# Reshaping a minibinder against Streptococcus Gp31

A lysine projects from a helix of Streptococcus Gp31, offering a binder both a positive charge and a hydrocarbon stem to lean against. Our starting design is a helical minibinder of 81 residues. Every structure and binding effect here is computed, and none is measured.

Target sequence: MTKKEIKNRAVEVLEKFGRYQRQAGVTFSLGSSGNFSEFPKHHPNEHFDKLADNVARKVSAEQEVQYYFDAIELLSRKEFKYILKNKFIVTDKLSNMRLQYDLQIGETTFFSWYEKALLEFAEAYKNGKILAELGLL

Starting binder: SEEARRRIRRLLLIFVRRARARGAGMDPALLFFIDFDEEDQEDIIEALEELVEDPGEEAVDEDDVEYIREWIRASRRYAAS

In silico complex, binder last:
Amino acid sequence: MTKKEIKNRAVEVLEKFGRYQRQAGVTFSLGSSGNFSEFPKHHPNEHFDKLADNVARKVSAEQEVQYYFDAIELLSRKEFKYILKNKFIVTDKLSNMRLQYDLQIGETTFFSWYEKALLEFAEAYKNGKILAELGLL
Amino acid sequence: SEEARRRIRRLLLIFVRRARARGAGMDPALLFFIDFDEEDQEDIIEALEELVEDPGEEAVDEDDVEYIREWIRASRRYAAS
């Protein structure tokens, strides 16, 4: 019962990583199309205020990304880290079959390790926020 | 304004300290930098140089300086290509 709910929530959280990574990498100047070509730039107070806001948004998104890395570093085994990094974090994500091949394990062992990795992630992420949201702390 | 420039320097130092703590090298710093337009990139480089040369009230240590100098060099190599 509760282990299934924890795993499902951990997957949902991990699937949001790409959103934060894109926010951290998105230039806010793209929304200012035409700025480059129409006028010589002055550095008025308004310009630096907008730059400071854009820098702040990127730094905040980087913090969200860092929460994932912090949680993954707390996992008890390197194989668990390998599974979660390559399934959710890297740009070119690996399939379950490829992960089994890389780790030289069978399907039953893979899903056992994957479940343990998700449970450990749920405990570590933002000091157990997933478990707290589910009423388990 | 001087207030906005100080805010930018503070935010960049936060980024530096997080990147150093991760041991991530320059890739996150370059990805951060290249998303800005050329004019904003020049302003970011200027802010990084100010952190090194005249940090004001910021407590910039030698390891911060080393990372910031490498970030400036990498950014300038990218901008020149």

That lysine, target K58, meets binder F32, D35 and F36. The binder's first helix runs along the target from N45 to F69, while its third helix reaches target H47. We compare each variant with the incumbent, the best design so far.

## 1. A4→Y

With A4→Y, predicted binding comes out far weaker than for the incumbent. This first-helix alanine nestles against target F48 and D49, whereas the tyrosine variant cannot be placed reliably. The ring probably needs more room than the site offers.

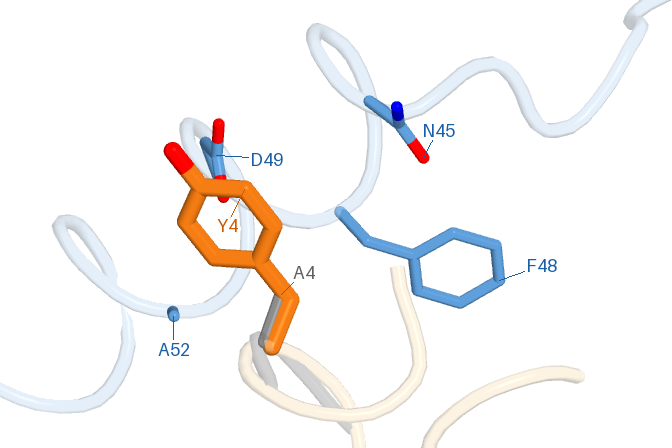
A4→Y overlaid on the earlier pose, with the old side chain gray, the new one orange, and target N45, F48, D49 and A52 blue. Throughout, dashed lines are the polar contacts of just the one model drawn; the text goes by what most predictions agree on, which may be fewer bonds.

## 2. A4→R and D35→V

The binder bearing A4→R and D35→V is predicted to underperform the incumbent badly, and its pose is uncertain. Second-helix D35 had a salt bridge to target K58 and a hydrogen bond to the backbone of target V26. Valine cannot pair with a charge, and arginine may crowd position 4, so either could be responsible.

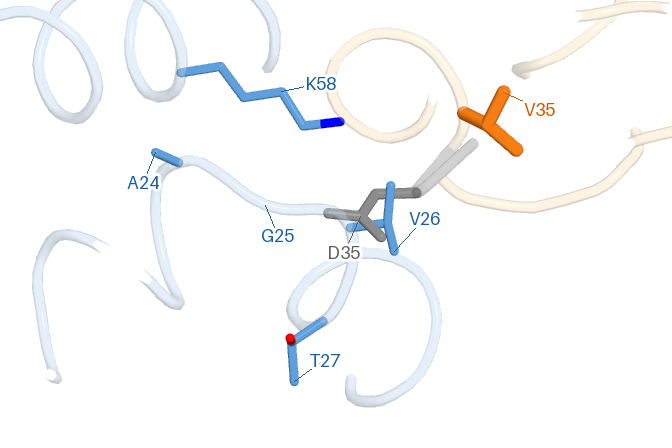
D35→V beside target G25, V26 and K58.

## 3. D37→S

The D37→S variant is modelled as about as good a binder as the incumbent. Neither side chain at this loop position holds a lasting contact with the target. Elsewhere, binder D35 settles against target K58, while binder E39 loses its salt bridge to target K41. We keep D37.

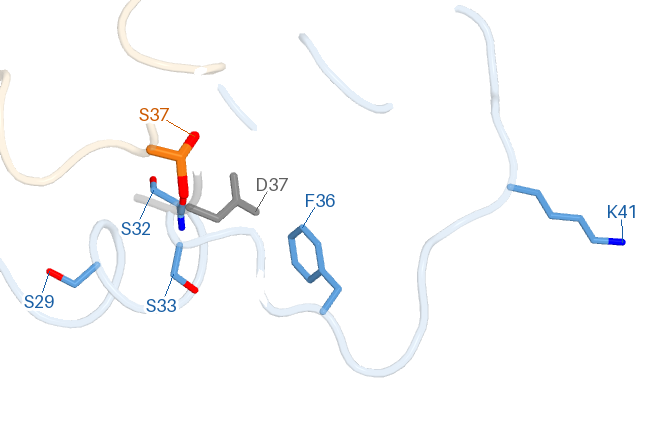
D37→S with target S29, S32, S33 and K41.

## 4. D35→I and D40→S

Given D35→I and D40→S, computed binding drops sharply, and no dependable pose emerges. Isoleucine removes the charge facing target K58. Serine shortens a third-helix residue that hydrogen-bonded to target H47 and rested on target L51. Their costs cannot be separated.

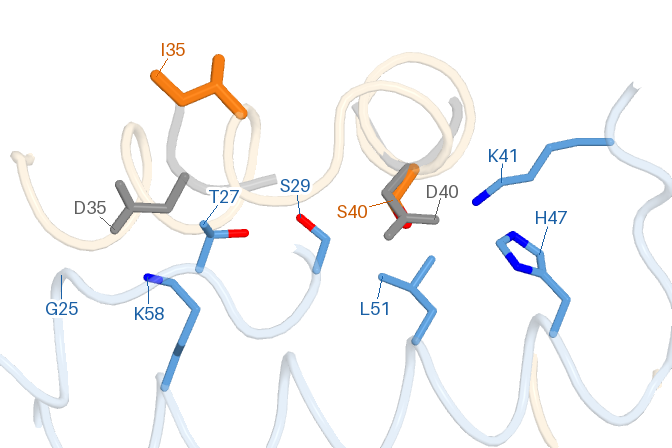
D35→I and D40→S overlaid on the earlier pose, with target H47, L51 and K58.

## 5. F15→K and E39→R

With F15→K and E39→R, predicted binding comes out far stronger than for the incumbent. First-helix F15 lay against the acidic target E62; lysine forms a salt bridge with it and also contacts target V59. At third-helix position 39, arginine gives up the salt bridge to target K41 and lies against target H47.

Matching a charge to E62 plausibly helps, but neither substitution is tested alone. Both carry forward in the new incumbent.

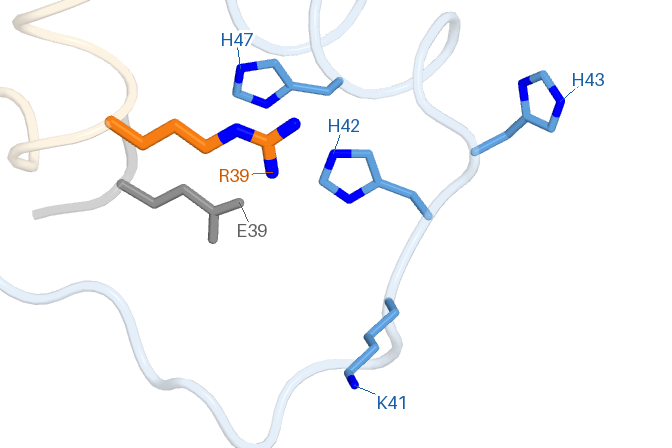
E39→R with target K41, H42, H43 and H47.

## 6. F32→L and D43→M

The binder bearing F32→L and D43→M is expected to fall far short of the incumbent. Second-helix F32 covered target V55, K58 and V59, and third-helix D43 hydrogen-bonded to target H47. Losing the broad ring, the polar bond or both may explain why the variant lacks a convincing pose.

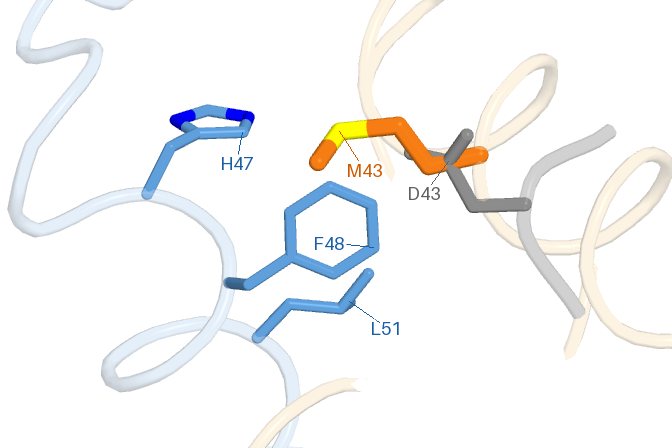
D43→M beside target H47, F48 and L51.

## 7. L11→S

The L11→S variant is a better predicted binder than the incumbent. First-helix leucine sat against target V55 and A56, which serine only grazes. Binder L12 now contacts V55, while binder F32 lets go of it. The smaller residue may let the helix settle differently, though the contacts do not clearly explain the gain. S11 joins K15 and R39 in the incumbent.

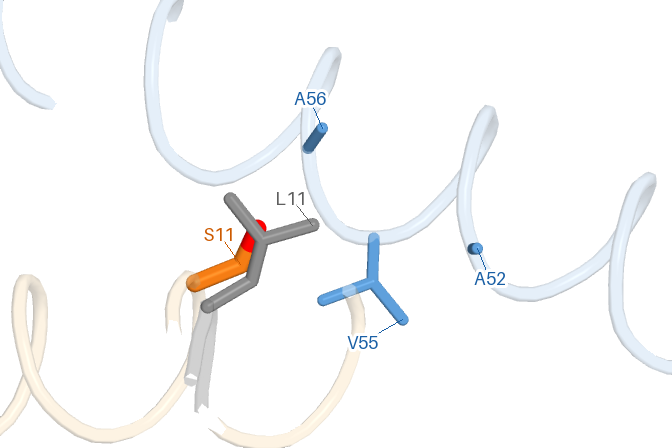
L11→S with target A52, V55 and A56.

## 8. I8→Y and F36→V

Given I8→Y and F36→V, modelled binding drops steeply, leaving the binder's placement unresolved. First-helix I8 fitted against target L51 and A52, and loop residue F36 spanned target L51, V55 and K58. Tyrosine may overfill one part of this largely hydrophobic patch while valine underfills another.

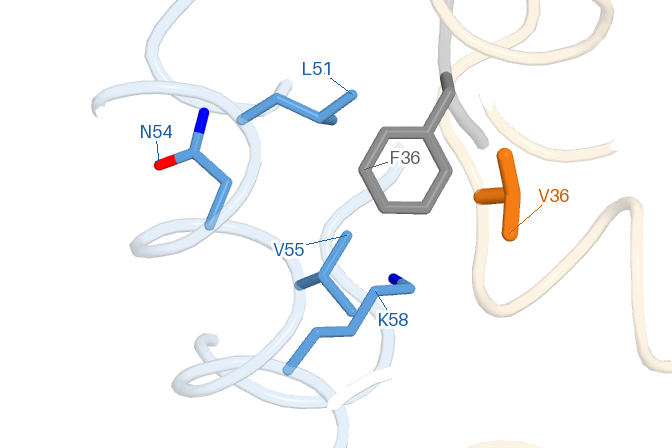
F36→V overlaid on the earlier pose, with target L51, N54, V55 and K58.

## 9. R7→I and K15→A

With R7→I and K15→A, computed binding comes out far weaker than for the incumbent. Isoleucine keeps contact with target A52, but the first helix loses its salt bridges to target D53 and E62. Other contacts rearrange, including a new hydrogen bond from binder S1 to target D49, apparently without compensating.

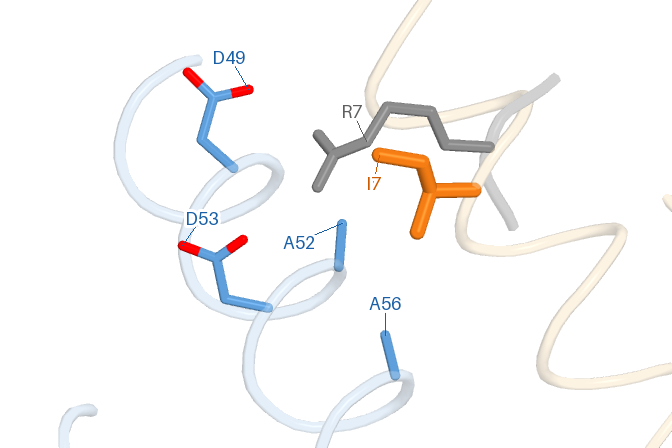
R7→I with target D49, A52, D53 and A56.

## 10. R7→V and F32→Y

The binder bearing R7→V and F32→Y is predicted to underperform the incumbent by a wide margin. Valine still meets target A52 but cannot pair with target D53. Tyrosine adds a hydrogen bond to the backbone of target V55 and a contact with target E62. The lost charge may outweigh these additions, or the hydroxyl may carry its own cost.

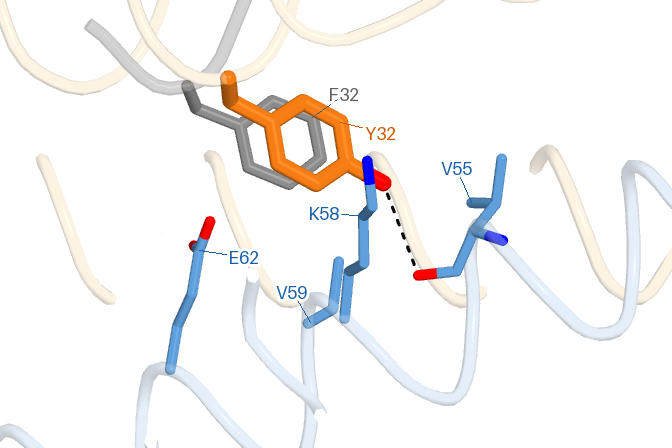
F32→Y with target V55, K58, V59 and E62.

## 11. R22→H and D35→V

The variant with R22→H and D35→V is a far worse predicted binder than the incumbent and has no trustworthy pose. First-helix R22 paired with target D70, and binder D35 with target K58. Mostly neutral histidine and nonpolar valine are unlikely to replace those salt bridges.

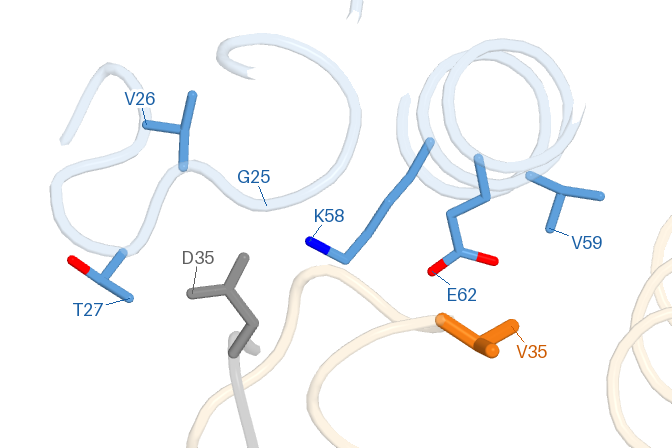
D35→V overlaid on the earlier pose, with target G25, V26 and K58.

## 12. I14→L

Given I14→L, predicted binding stays about level. This first-helix isoleucine merely brushes target V59, and leucine makes no persistent contact, so little seems to be at stake. The incumbent retains I14.

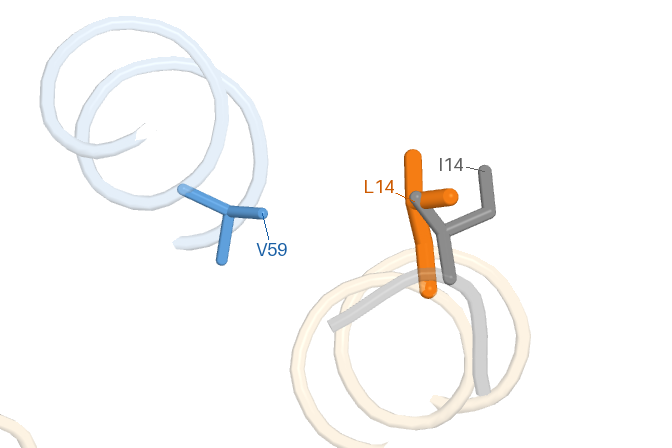
I14→L with target V59.

## 13. D40→P

With D40→P, modelled binding comes out far weaker than for the incumbent, and the pose becomes unreliable. Proline cannot supply the aspartate's hydrogen bond to target H47. It also lacks a backbone amide hydrogen and may distort the third helix.

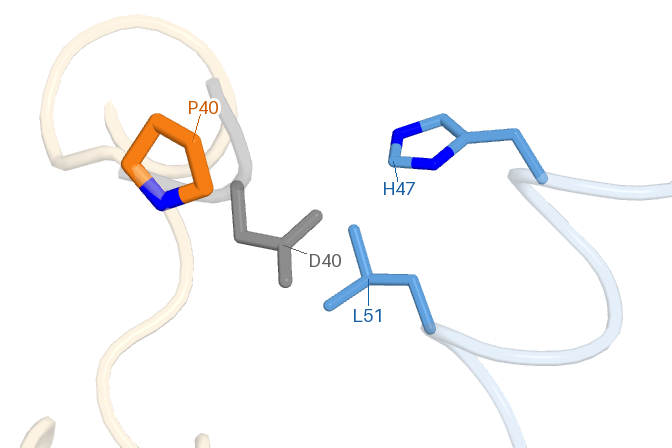
D40→P overlaid on the earlier pose, with target H47 and L51.

## 14. R18→M and D40→I

The binder bearing R18→M and D40→I is expected to trail the incumbent by a long way. First-helix methionine still touches target Q63, and isoleucine still touches target L51, but the hydrogen bonds to target Q63 and H47 disappear. Binder F36 and R39 also lose contact with target L51 and H47, respectively. Nonpolar contact alone seems insufficient for this pair.

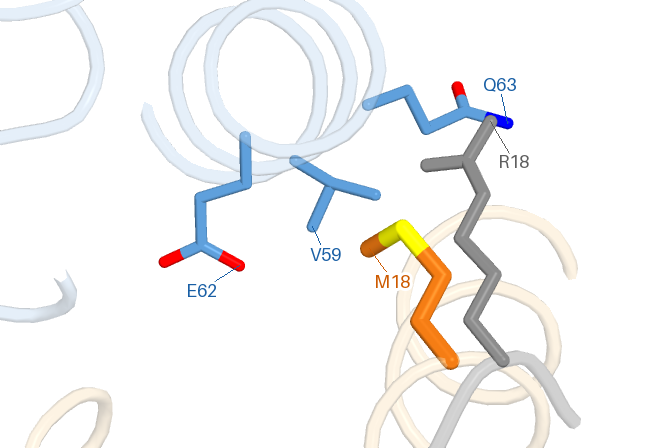
R18→M with target V59, E62 and Q63, the old binder overlaid on the new pose.

## 15. I8→V and F32→N

The variant with I8→V and F32→N is modelled as a far worse binder than the incumbent. Valine keeps target L51 and A52 and adds target F48. Asparagine retains target K58 but loses target V59, and binder L12 parts from target V55. Thinner hydrophobic cover is a likely cause, though either substitution could contribute.

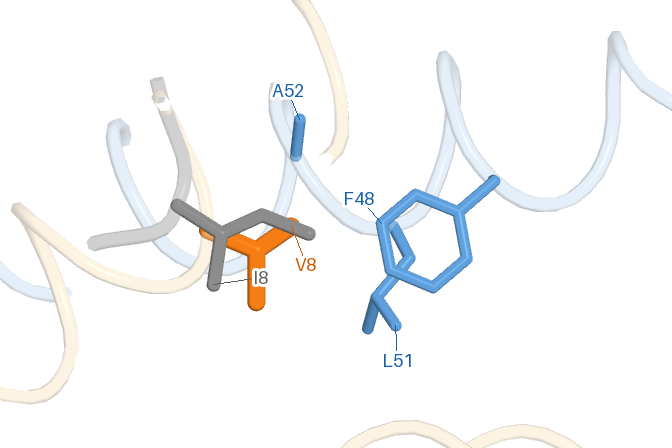
I8→V with target F48, L51 and A52.

## 16. R22→H

Given R22→H alone, computed binding drops. Histidine preserves the contact with target Q66 but loses the salt bridge to target D70, suggesting that arginine's reach and charge matter. The decline is milder than in variant 11, implying that D35→V adds harm there.

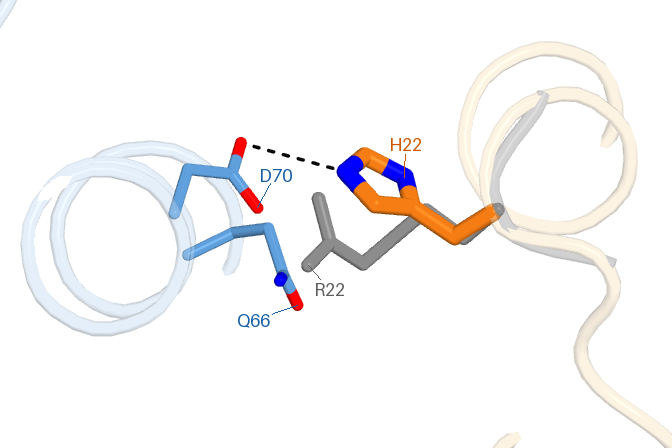
R22→H with target Q66 and D70, the old binder overlaid on the new pose.

## 17. R18→N

With R18→N, predicted binding comes out weaker than for the incumbent. Arginine lay along target Q63 and hydrogen-bonded to it, whereas asparagine scarcely reaches it. Polarity apparently needs length to be useful here.

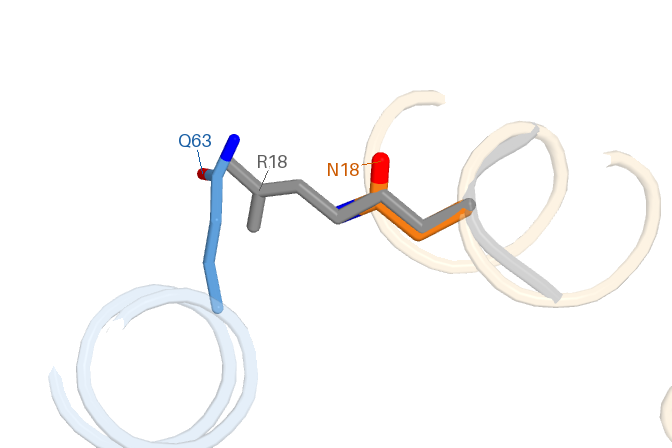
R18→N with target Q63, the old binder overlaid on the new pose.

## The resulting design and what Gp31 wants

The best design is variant 7, carrying L11→S, F15→K and E39→R. It is predicted to bind far better than the start, and its interface is modelled with confidence.

Final binder: SEEARRRIRRSLLIKVRRARARGAGMDPALLFFIDFDERDQEDIIEALEELVEDPGEEAVDEDDVEYIREWIRASRRYAAS

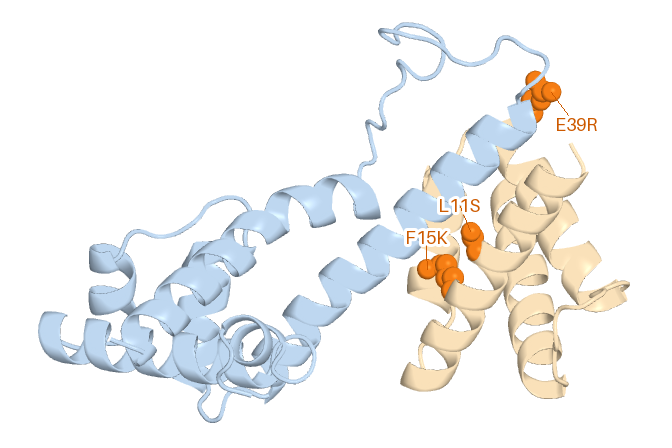
The final complex, with the target pale blue, the binder pale orange, and side chains that differ from the start as orange spheres.

The predictions favor a hydrophobic center, with binder I8, L12, F32 and F36 covering target L51, A52, V55, V59 and the stem of K58. Around it they favor complementary charges: binder R7, K15 and R22 facing target D53, E62 and D70, and binder D35 facing target K58. A long hydrogen-bond donor at binder position 18 suits target Q63, while binder D40 and D43 hydrogen-bond to target H47, with binder R39 alongside. Small side chains are preferred at binder positions 4 and 11.

The predictions disfavor a bulky ring at binder position 4, proline at 40, and shorter replacements for R18 or R22. They also discourage removing the other charged partners or resizing the central hydrophobic residues, although that evidence comes from paired substitutions and is less certain for any one position.